# Substitutions in an antibody Fv against maltokinase

A histidine flanked by two arginines marks this mostly helical site on maltokinase. Two tyrosines and several other charged residues lie on the same surface.

Target sequence: MPQPAVRDVAGMLRSFDYAGRSVDPRQPDWAVRCRAAYCSGYGEAAGRDPRTEPVLLRAYETDKAVYEVLYEARHRPEWLPVPMAAVRRLATADPAA

Starting Fv: VH: QVQLQQSRAELARPGASVKMSCKASGYTFTSYPMQWVKQRPGQALEWIGYINPKSGNTKNNQKFKDKATLTADKSSSTAYMQLSSLTSDDSAVYYCARPGPSDSYWGQGTTLTVSS VL: DIVLTQSPAILSVTPGDSVSLSCRASQSIFKPFHWYQQRSHESPRLLITYASDRASGIPSRFSGNGSGTDFTLNINSVETEDFGMYFCQQDRSFPETFGGGTKLEIK

Modelled complex:
């Protein structure tokens, strides 16, 4: 696997969307800030910010978000909005960004 | 930290019923399904089914439809499995597990011995 | 039911060796596919979820790949704590099913 670290980062980014559901509604961009801070911190520790490979990172995050949709639809339908919002975000995001 | 504490080993006679428990802690019990899995000595794991503790809805493996009944008590954060009409084939270790989209946590197992 | 066939049944290695464990599905699963470790007298432990995503706390020497019907668990530089049973699982279709297992043992 040429980029296993980017795959691990993508998994962690999914965690912030889920944790954001529990955050006070007065902080609507909490997950956005956490994802950015995590990538920056990872870049300091590992020597390369994973957002320098945005197509690969987006591909891994999308792949996991699609699985989350299937999981939540089967087991926890009240949680379905979390991965659905992520799929919509990833499907409409500029890949170069 | 997530823990699933299962009830102690059971000894039963053929034809009897047993009810095992799985007490959850370290997470919101009603936010995740609880699954049950059978493992006979030296054999593969078999999926019995799951329960959604919030709604009480279940999905069962057809093989266990008349054997296993899954319930949950929200107030005690405890899932239960009742096995009925026991035979020696029911002798196994039974696990509860809490799956998730990224992680899975397993109880320590409850051993059931059905003496012929 | 989707049948998962694991091979080899037993894999004897020396610590430090790198190994690959195989699991083949009777129908296409795509990626709702997982790997578990079960050490002697312990409950199963999730290693890999969704074919390739390491579970929390799993060392990077474990990796998974595959999609569709053919899946592989790789262990780079086996350590002494890695000996035990390894199971694959699918949750694409009900009933969920497990493979028969591969025993990783010291040579």
């Amino acid at each position: 696997m040429p980029q296993p670290a980017v795959r691990d980062v993508a998994g962690m980014l999914r965690s912030f969307d889920y944790a954001g559901r529990s955050v006070d509604p007065r902080q609507p961009d909490w997950a956005v800030r956490c994802r950015a801070a995590y990538c920056s911190g990872y870049g300091e520790a590992a020597g390369r910010d994973p957002r320098t490979e945005p197509v690969l990172l987006r591909a891994y995050e999308t792949d996991k978000a699609v699985y989350e949709v299937l999981y939540e639809a089967r087991h926890r339908p009240e949680w379905l909005p979390v991965p659905m919002a992520a799929v919509r975000r990833l499907a409409t995001a500029d890949p170069a960004a | 930290q997530v823990q699933l504490q299962q009830s102690r080993a059971e000894l039963a006679r053929p034809g009897a019923s047993v009810k095992m428990s799985c007490k959850a802690s370290g997470y919101t019990f009603t936010s995740y399904p609880m699954q049950w899995v059978k493992q006979r000595p030296g054999q593969a794991l078999e999926w019995i089914g799951y329960i959604n503790p919030k709604s009480g809805n279940t999905k069962n493996n057809q093989k266990f439809k008349d054997k296993a009944t899954l319930t949950a008590d929200k107030s005690s954060s405890t899932a239960y499995m009742q096995l009925s009409s026991l035979t020696s084939d029911d002798s196994a270790v039974y696990y509860c597990a809490r799956p998730g989209p990224s992680d899975s946590y397993w109880g320590q197992g409850t051993t059931l011995t059905v003496s012929s | 039911d989707i049948v998962l066939t694991q091979s080899p049944a037993i894999l004897s290695v020396t610590p430090g060796d790198s190994v690959s464990l195989s699991c083949r599905a009777s129908q296409s699963i795509f990626k709702p596919f997982h790997w578990y470790q079960q050490r002697s007298h312990e409950s199963p432990r999730l290693l890999i979820t969704y074919a390739s995503d390491r579970a929390s706390g799993i060392p990077s020497r474990f990796s998974g790949n595959g999609s569709g019907t053919d899946f592989t668990l790789n262990i780079n530089s086996v350590e002494t704590e890695d000996f035990g049973m390894y199971f694959c699982q699918q949750d694409r279709s009900f009933p969920e099913t497990f493979g028969g297992g591969t025993k990783l043992e010291i040579k």

Nothing here has been assayed: the structures and all effects on binding are a model's predictions. Numbering runs sequentially along each chain, without an antibody scheme. Binder residues are marked VH or VL, and all others belong to the target. The starting Fv serves as the current lead until a trial improves on it.

## Trial 1: VH P101F and VL F94I

VH Pro101 rests against target Tyr71, and VL Phe94 against Arg74. If we make VH P101F and VL F94I, do we lose affinity?

Yes, predicted affinity falls. The model finds no reliable binding position. A bulkier, less constrained CDR-H3 or the loss of an aromatic face beside Arg74 could be responsible, but the two cannot be separated here.

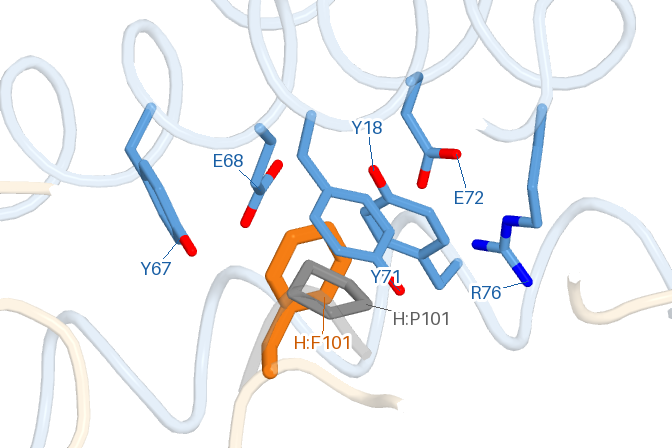
VH P101F near target Tyr67, Tyr71 and Arg76, with the old side chain gray, the new one orange and target residues blue. The close-ups each come from a single predicted structure, whose polar contacts are dashed; the discussion ignores those that don't recur across predictions.

## Trial 2: VH P33S and K54R

VH Pro33 in CDR-H1 lies against target His75, while VH Lys54 in CDR-H2 only grazes Glu78. Quick sanity check on VH P33S with K54R: gain, loss, or wash?

A predicted gain, and both substitutions enter the current lead. VH Ser33 keeps the His75 contact and adds hydrogen bonds to it, including one between backbones. VH Arg54 forms a salt bridge with Glu78.

The Fv also shifts. VH Ser31 trades a hydrogen bond with Arg76 for one with Glu78, VH Pro99 gives up its bond to Tyr71 and meets His75, and VL Lys31 loses its salt bridge to Asp63. The new contacts probably outweigh these losses, though neither substitution can take sole credit.

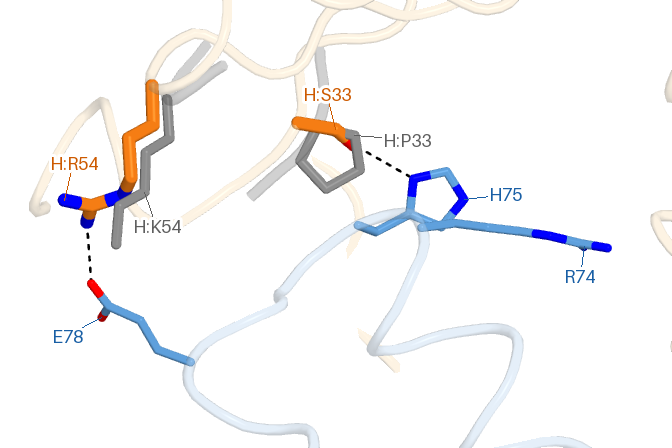
VH P33S and K54R with target Arg74, His75 and Glu78, the old binder overlaid on the new pose.

## Trial 3: VH Y50V

VH Tyr50 in CDR-H2 presses against target Arg74 and His75. Were the binder to carry VH Y50V, how would it fare relative to the current lead?

Likely far worse. The variant cannot be placed with confidence. Valine is presumably too short to replace the broad ring that meets both residues.

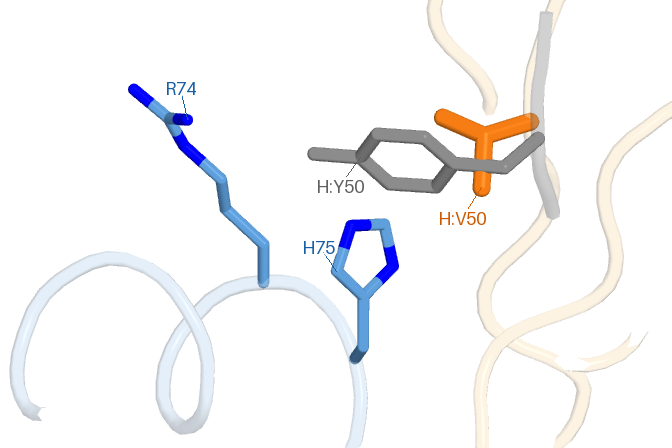
VH Y50V with target Arg74 and His75, the variant overlaid on the earlier pose.

## Trial 4: VL Y50W

VL Tyr50 in CDR-L2 contacts target Lys64 and Tyr67, and hydrogen-bonds to Asp63 and the Lys64 backbone. If we make VL Y50W, do we lose affinity?

No, predicted affinity is roughly kept, and the current lead stays. Tryptophan drops the hydrogen bonds but lies across Asp63, Lys64 and Tyr67. Its larger surface may compensate for the missing hydroxyl.

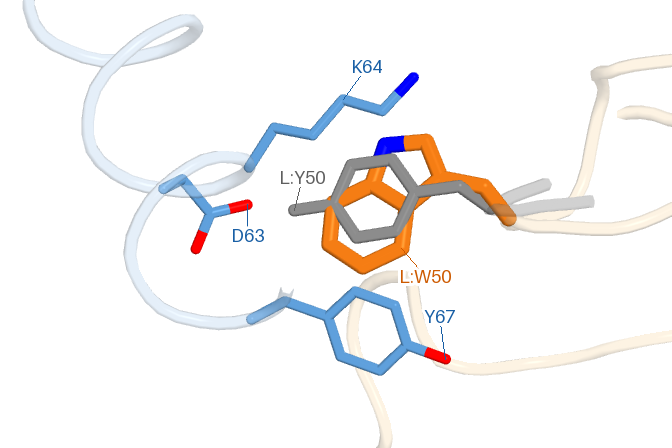
VL Y50W beside target Asp63, Lys64 and Tyr67.

## Trial 5: VL F30L

VL Phe30 in CDR-L1 touches target Asp63. Quick check on VL F30L: gain, loss, or wash?

A wash in the model, so phenylalanine stays. Leucine makes no lasting target contact, and some packing rearranges elsewhere. The ring's contact with Asp63 seems to be worth little.

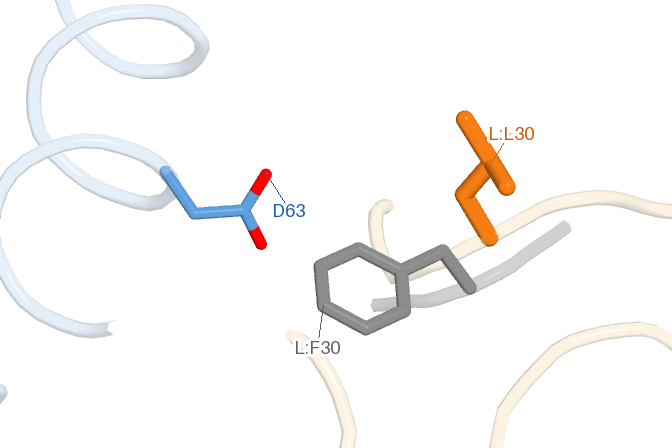
VL F30L near target Asp63.

## Trial 6: VL K31R

VL Lys31 in CDR-L1 sits against target Arg7, although both are positive. How would a binder carrying VL K31R compare with the current lead?

Likely better, and the substitution is carried forward. Arginine has the same contact and the same nearby like charge, so the contacts do not explain the gain. One possibility is that the flat ends of two arginines can stack in a way lysine cannot.

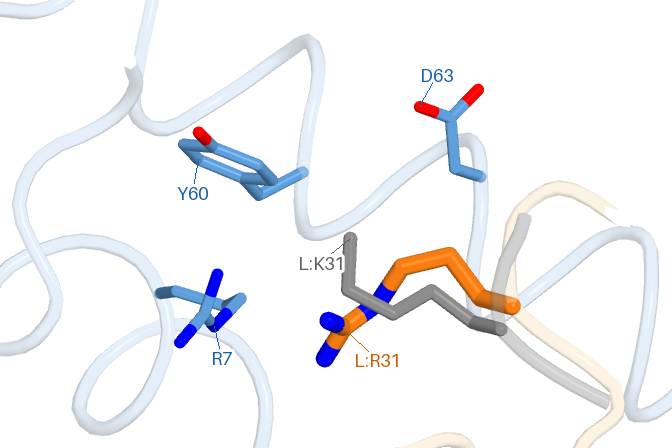
VL K31R with target Arg7, Tyr60 and Asp63.

## Trial 7: VH Y32L

VH Tyr32 in CDR-H1 leans on Arg76, a loop residue of the target. If we make VH Y32L, do we lose affinity?

Yes, predicted affinity falls sharply. No convincing complex emerges. An aromatic face can attract arginine's positive charge, and leucine probably offers too little in its place.

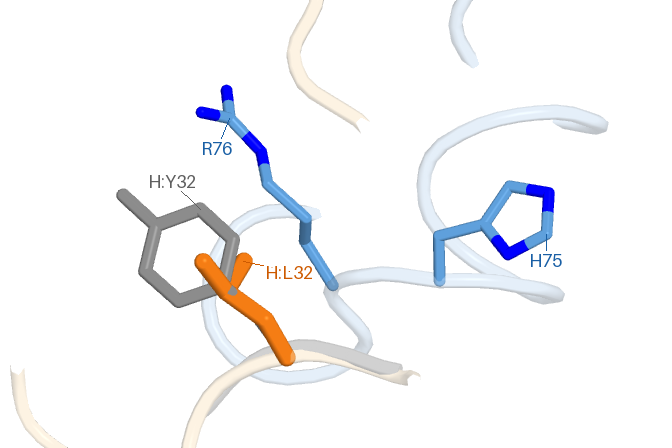
VH Y32L beside target His75 and Arg76.

## Trial 8: VL D53E

VL Asp53 in CDR-L2 forms a salt bridge with target Lys64. Is VL D53E a gain, a loss, or a wash?

A computed gain, which joins the current lead. Glutamate makes the same salt bridge. Its extra methylene may let the charges meet more comfortably, although no new contact accounts for the result.

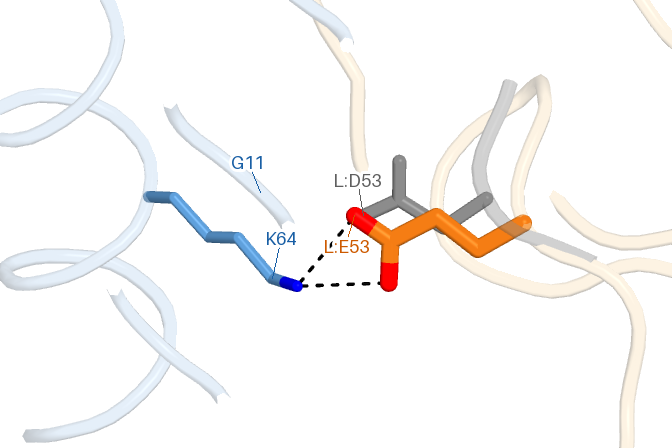
VL D53E with target Gly11 and Lys64.

## Trial 9: VH P99R

VH Pro99 in CDR-H3 nestles against target His75. Were the binder to carry VH P99R, how would it fare?

Likely far worse than the current lead. Arginine hydrogen-bonds to Tyr67 and, through its backbone, to Tyr71, but the His75 contact disappears. The new bonds apparently cannot repay the loss of proline's fit or its restraint on the loop.

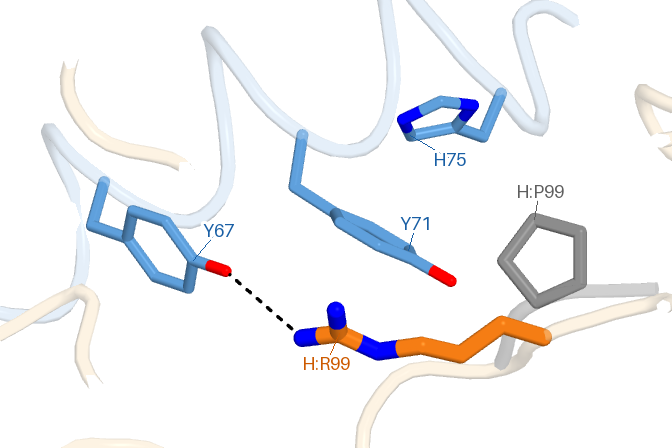
VH P99R among target Tyr67, Tyr71 and His75.

## Trial 10: VL F30E

In the current lead, VL Phe30 no longer touches the target consistently. If we make VL F30E, do we lose affinity?

No, we are predicted to gain it, and glutamate is carried forward. It makes no stable contact either, and VL Tyr50 loses a hydrogen bond to Asp63, so the contacts leave the gain unexplained. Since leucine here changes little, charge may matter, perhaps through longer-range attraction to the site's basic residues.

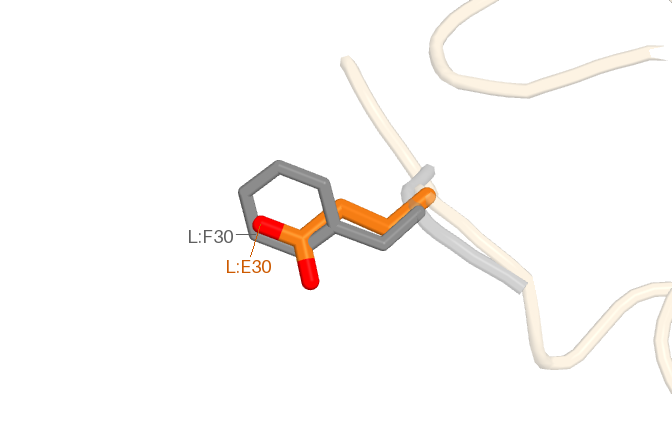
VL F30E, with no target residue near enough to draw.

## Trial 11: VH S33T and N52G

VH Ser33 hydrogen-bonds to target His75, while VH Asn52 in CDR-H2 just brushes Pro77. Quick check on VH S33T with N52G: gain, loss, or wash?

A large predicted loss. The model settles on no dependable arrangement. Threonine's methyl may crowd His75, or glycine may loosen CDR-H2, but neither is tested alone.

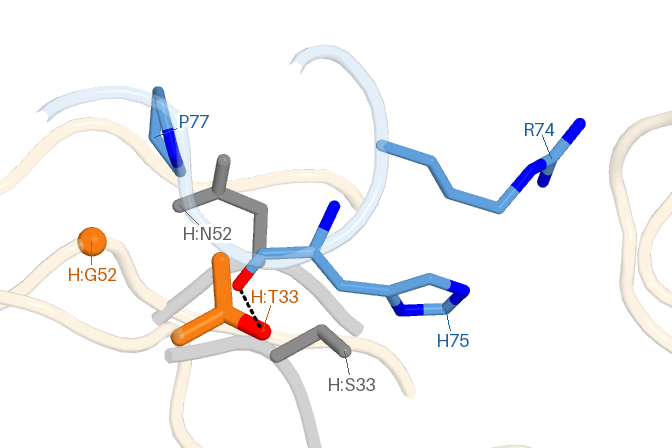
VH S33T and N52G near target Arg74, His75 and Pro77.

## Trial 12: VH S31E and Y32I

In CDR-H1, VH Ser31 hydrogen-bonds to target Glu78 and VH Tyr32 meets Arg76. With VH S31E and Y32I, how would the binder compare with the current lead?

Likely worse. VH Glu31 touches and hydrogen-bonds to Trp79 instead of Glu78, and VH Ile32 contacts His75 and Arg76. Among other changes, VL His34 loses its hydrogen bond to Tyr67. A cost for removing the ring would agree with trial 7, but placing an acid near Glu78 could also hurt.

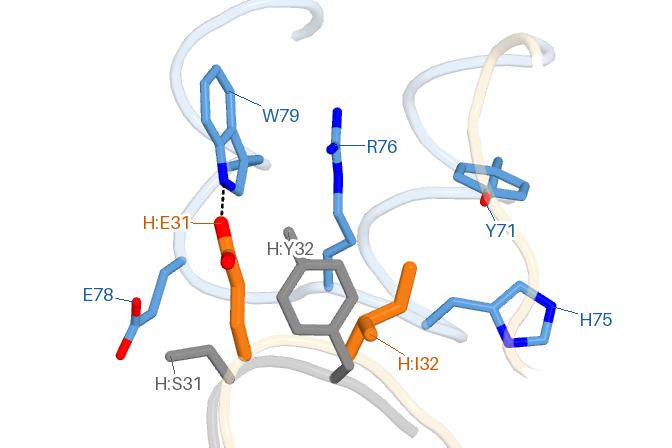
VH S31E and Y32I with target His75, Arg76, Glu78 and Trp79.

## Trial 13: VL R31K

VL Arg31 lies against target Arg7 and now has VL Glu30 as a neighbor. If we restore lysine with VL R31K, do we lose affinity?

Yes, modelled affinity falls. Lysine still touches Arg7, without the close approach of like charges, while the bond from VL His34 to Tyr67 is lost. The preference for arginine matches trial 6, though its cause remains uncertain.

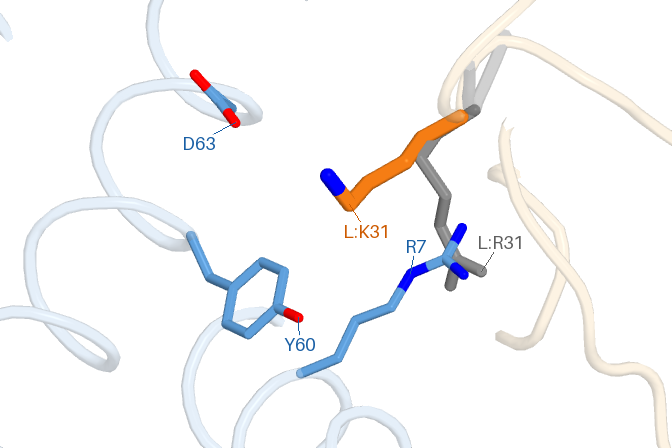
VL R31K with target Arg7, Tyr60 and Asp63.

## Trial 14: VH G100I and VL Y50D

The backbone of VH Gly100 in CDR-H3 hydrogen-bonds to target Tyr71. VL Tyr50 covers Lys64 and Tyr67 and bonds to the Lys64 backbone. Is VH G100I with VL Y50D a gain, a loss, or a wash?

A heavy loss in the prediction, with no trustworthy binding geometry. Isoleucine could strain the loop, and aspartate lacks the broad surface that tyrosine and tryptophan share. Either or both may contribute.

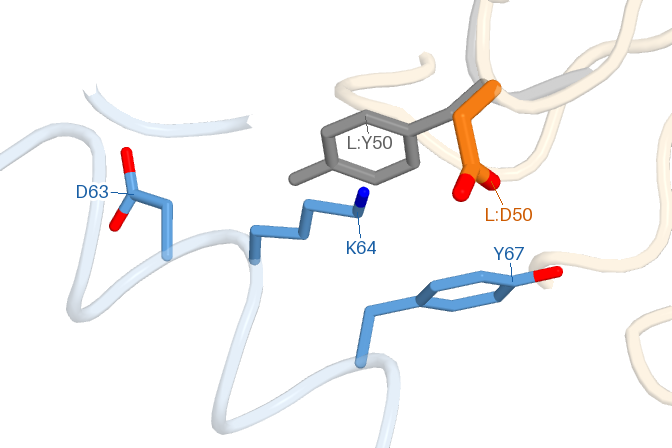
VL Y50D with target Asp63, Lys64 and Tyr67, the variant overlaid on the earlier pose.

## Trial 15: VH G100R

VH Gly100 holds target Tyr71 through its backbone. Were the binder to carry only VH G100R, how would it fare?

Likely worse than the current lead. The backbone bond survives, but VL His34 loses its bond to Tyr67. Adding a large side chain here may disturb the loop and its surroundings.

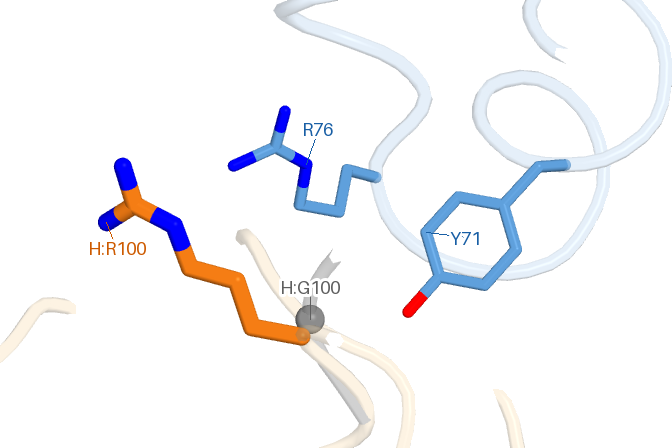
VH G100R near target Tyr71 and Arg76.

## Trial 16: VH S33D

VH Ser33 fits against target His75 and hydrogen-bonds to it. If we make VH S33D, do we lose affinity?

Yes, expected affinity drops steeply. How the variant would dock is unclear. This spot probably has little tolerance for a larger, charged group that is costly to strip of water.

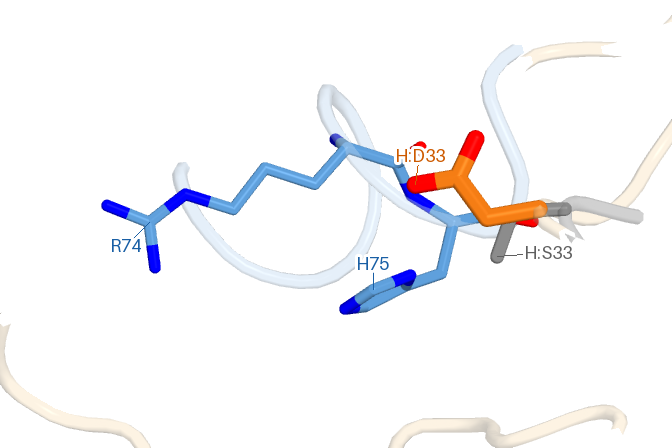
VH S33D with target Arg74 and His75, the variant overlaid on the earlier pose.

## The final design and what the target favors

The best design is the one from trial 10, carrying VH P33S and K54R with VL F30E, K31R and D53E. It is predicted to bind far better than the starting Fv, and its interface is modelled with confidence.

Final Fv: VH: QVQLQQSRAELARPGASVKMSCKASGYTFTSYSMQWVKQRPGQALEWIGYINPRSGNTKNNQKFKDKATLTADKSSSTAYMQLSSLTSDDSAVYYCARPGPSDSYWGQGTTLTVSS VL: DIVLTQSPAILSVTPGDSVSLSCRASQSIERPFHWYQQRSHESPRLLITYASERASGIPSRFSGNGSGTDFTLNINSVETEDFGMYFCQQDRSFPETFGGGTKLEIK

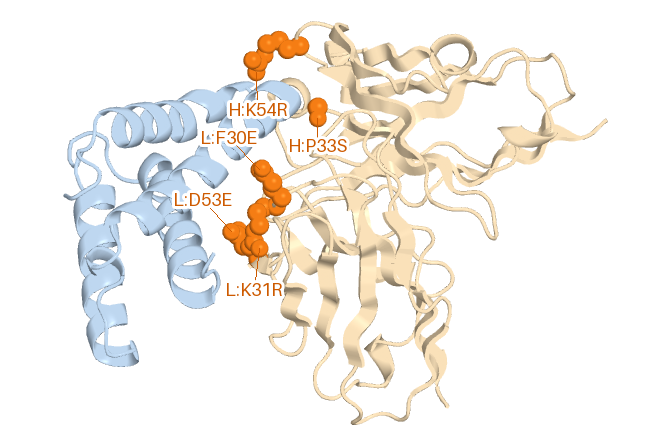
The final complex, with the target pale blue, the binder pale orange and side chains that differ from the start as orange spheres.

The predictions favor a close fit around target His75, supplied by a small, neutral serine at VH 33, tyrosine at VH 50 and proline at VH 99. They also favor aromatic rings against the flanking arginines, with VH Tyr50 on Arg74 and VH Tyr32 on Arg76. Glycine suits VH 100 beside Tyr71. VH Pro101 and VL Phe94 look worth keeping, though they are tested only together.

Around target Lys64 and Tyr67, the model accepts tyrosine or tryptophan at VL 50, while VL His34 and Asp91 supply hydrogen bonds to Tyr67. It prefers glutamate at VL 53 for Lys64, arginine at VL 31 beside Arg7, and glutamate at VL 30 despite its lack of steady contact. Arginine at VH 54 pairs with Glu78 and is favored in combination with VH Ser33.

The predictions argue against replacing the interface tyrosines with nonaromatic residues, adding bulk to CDR-H3, or putting an acid at VH 33. They favor keeping the central packing intact and adjusting the length and charge of the side chains around it.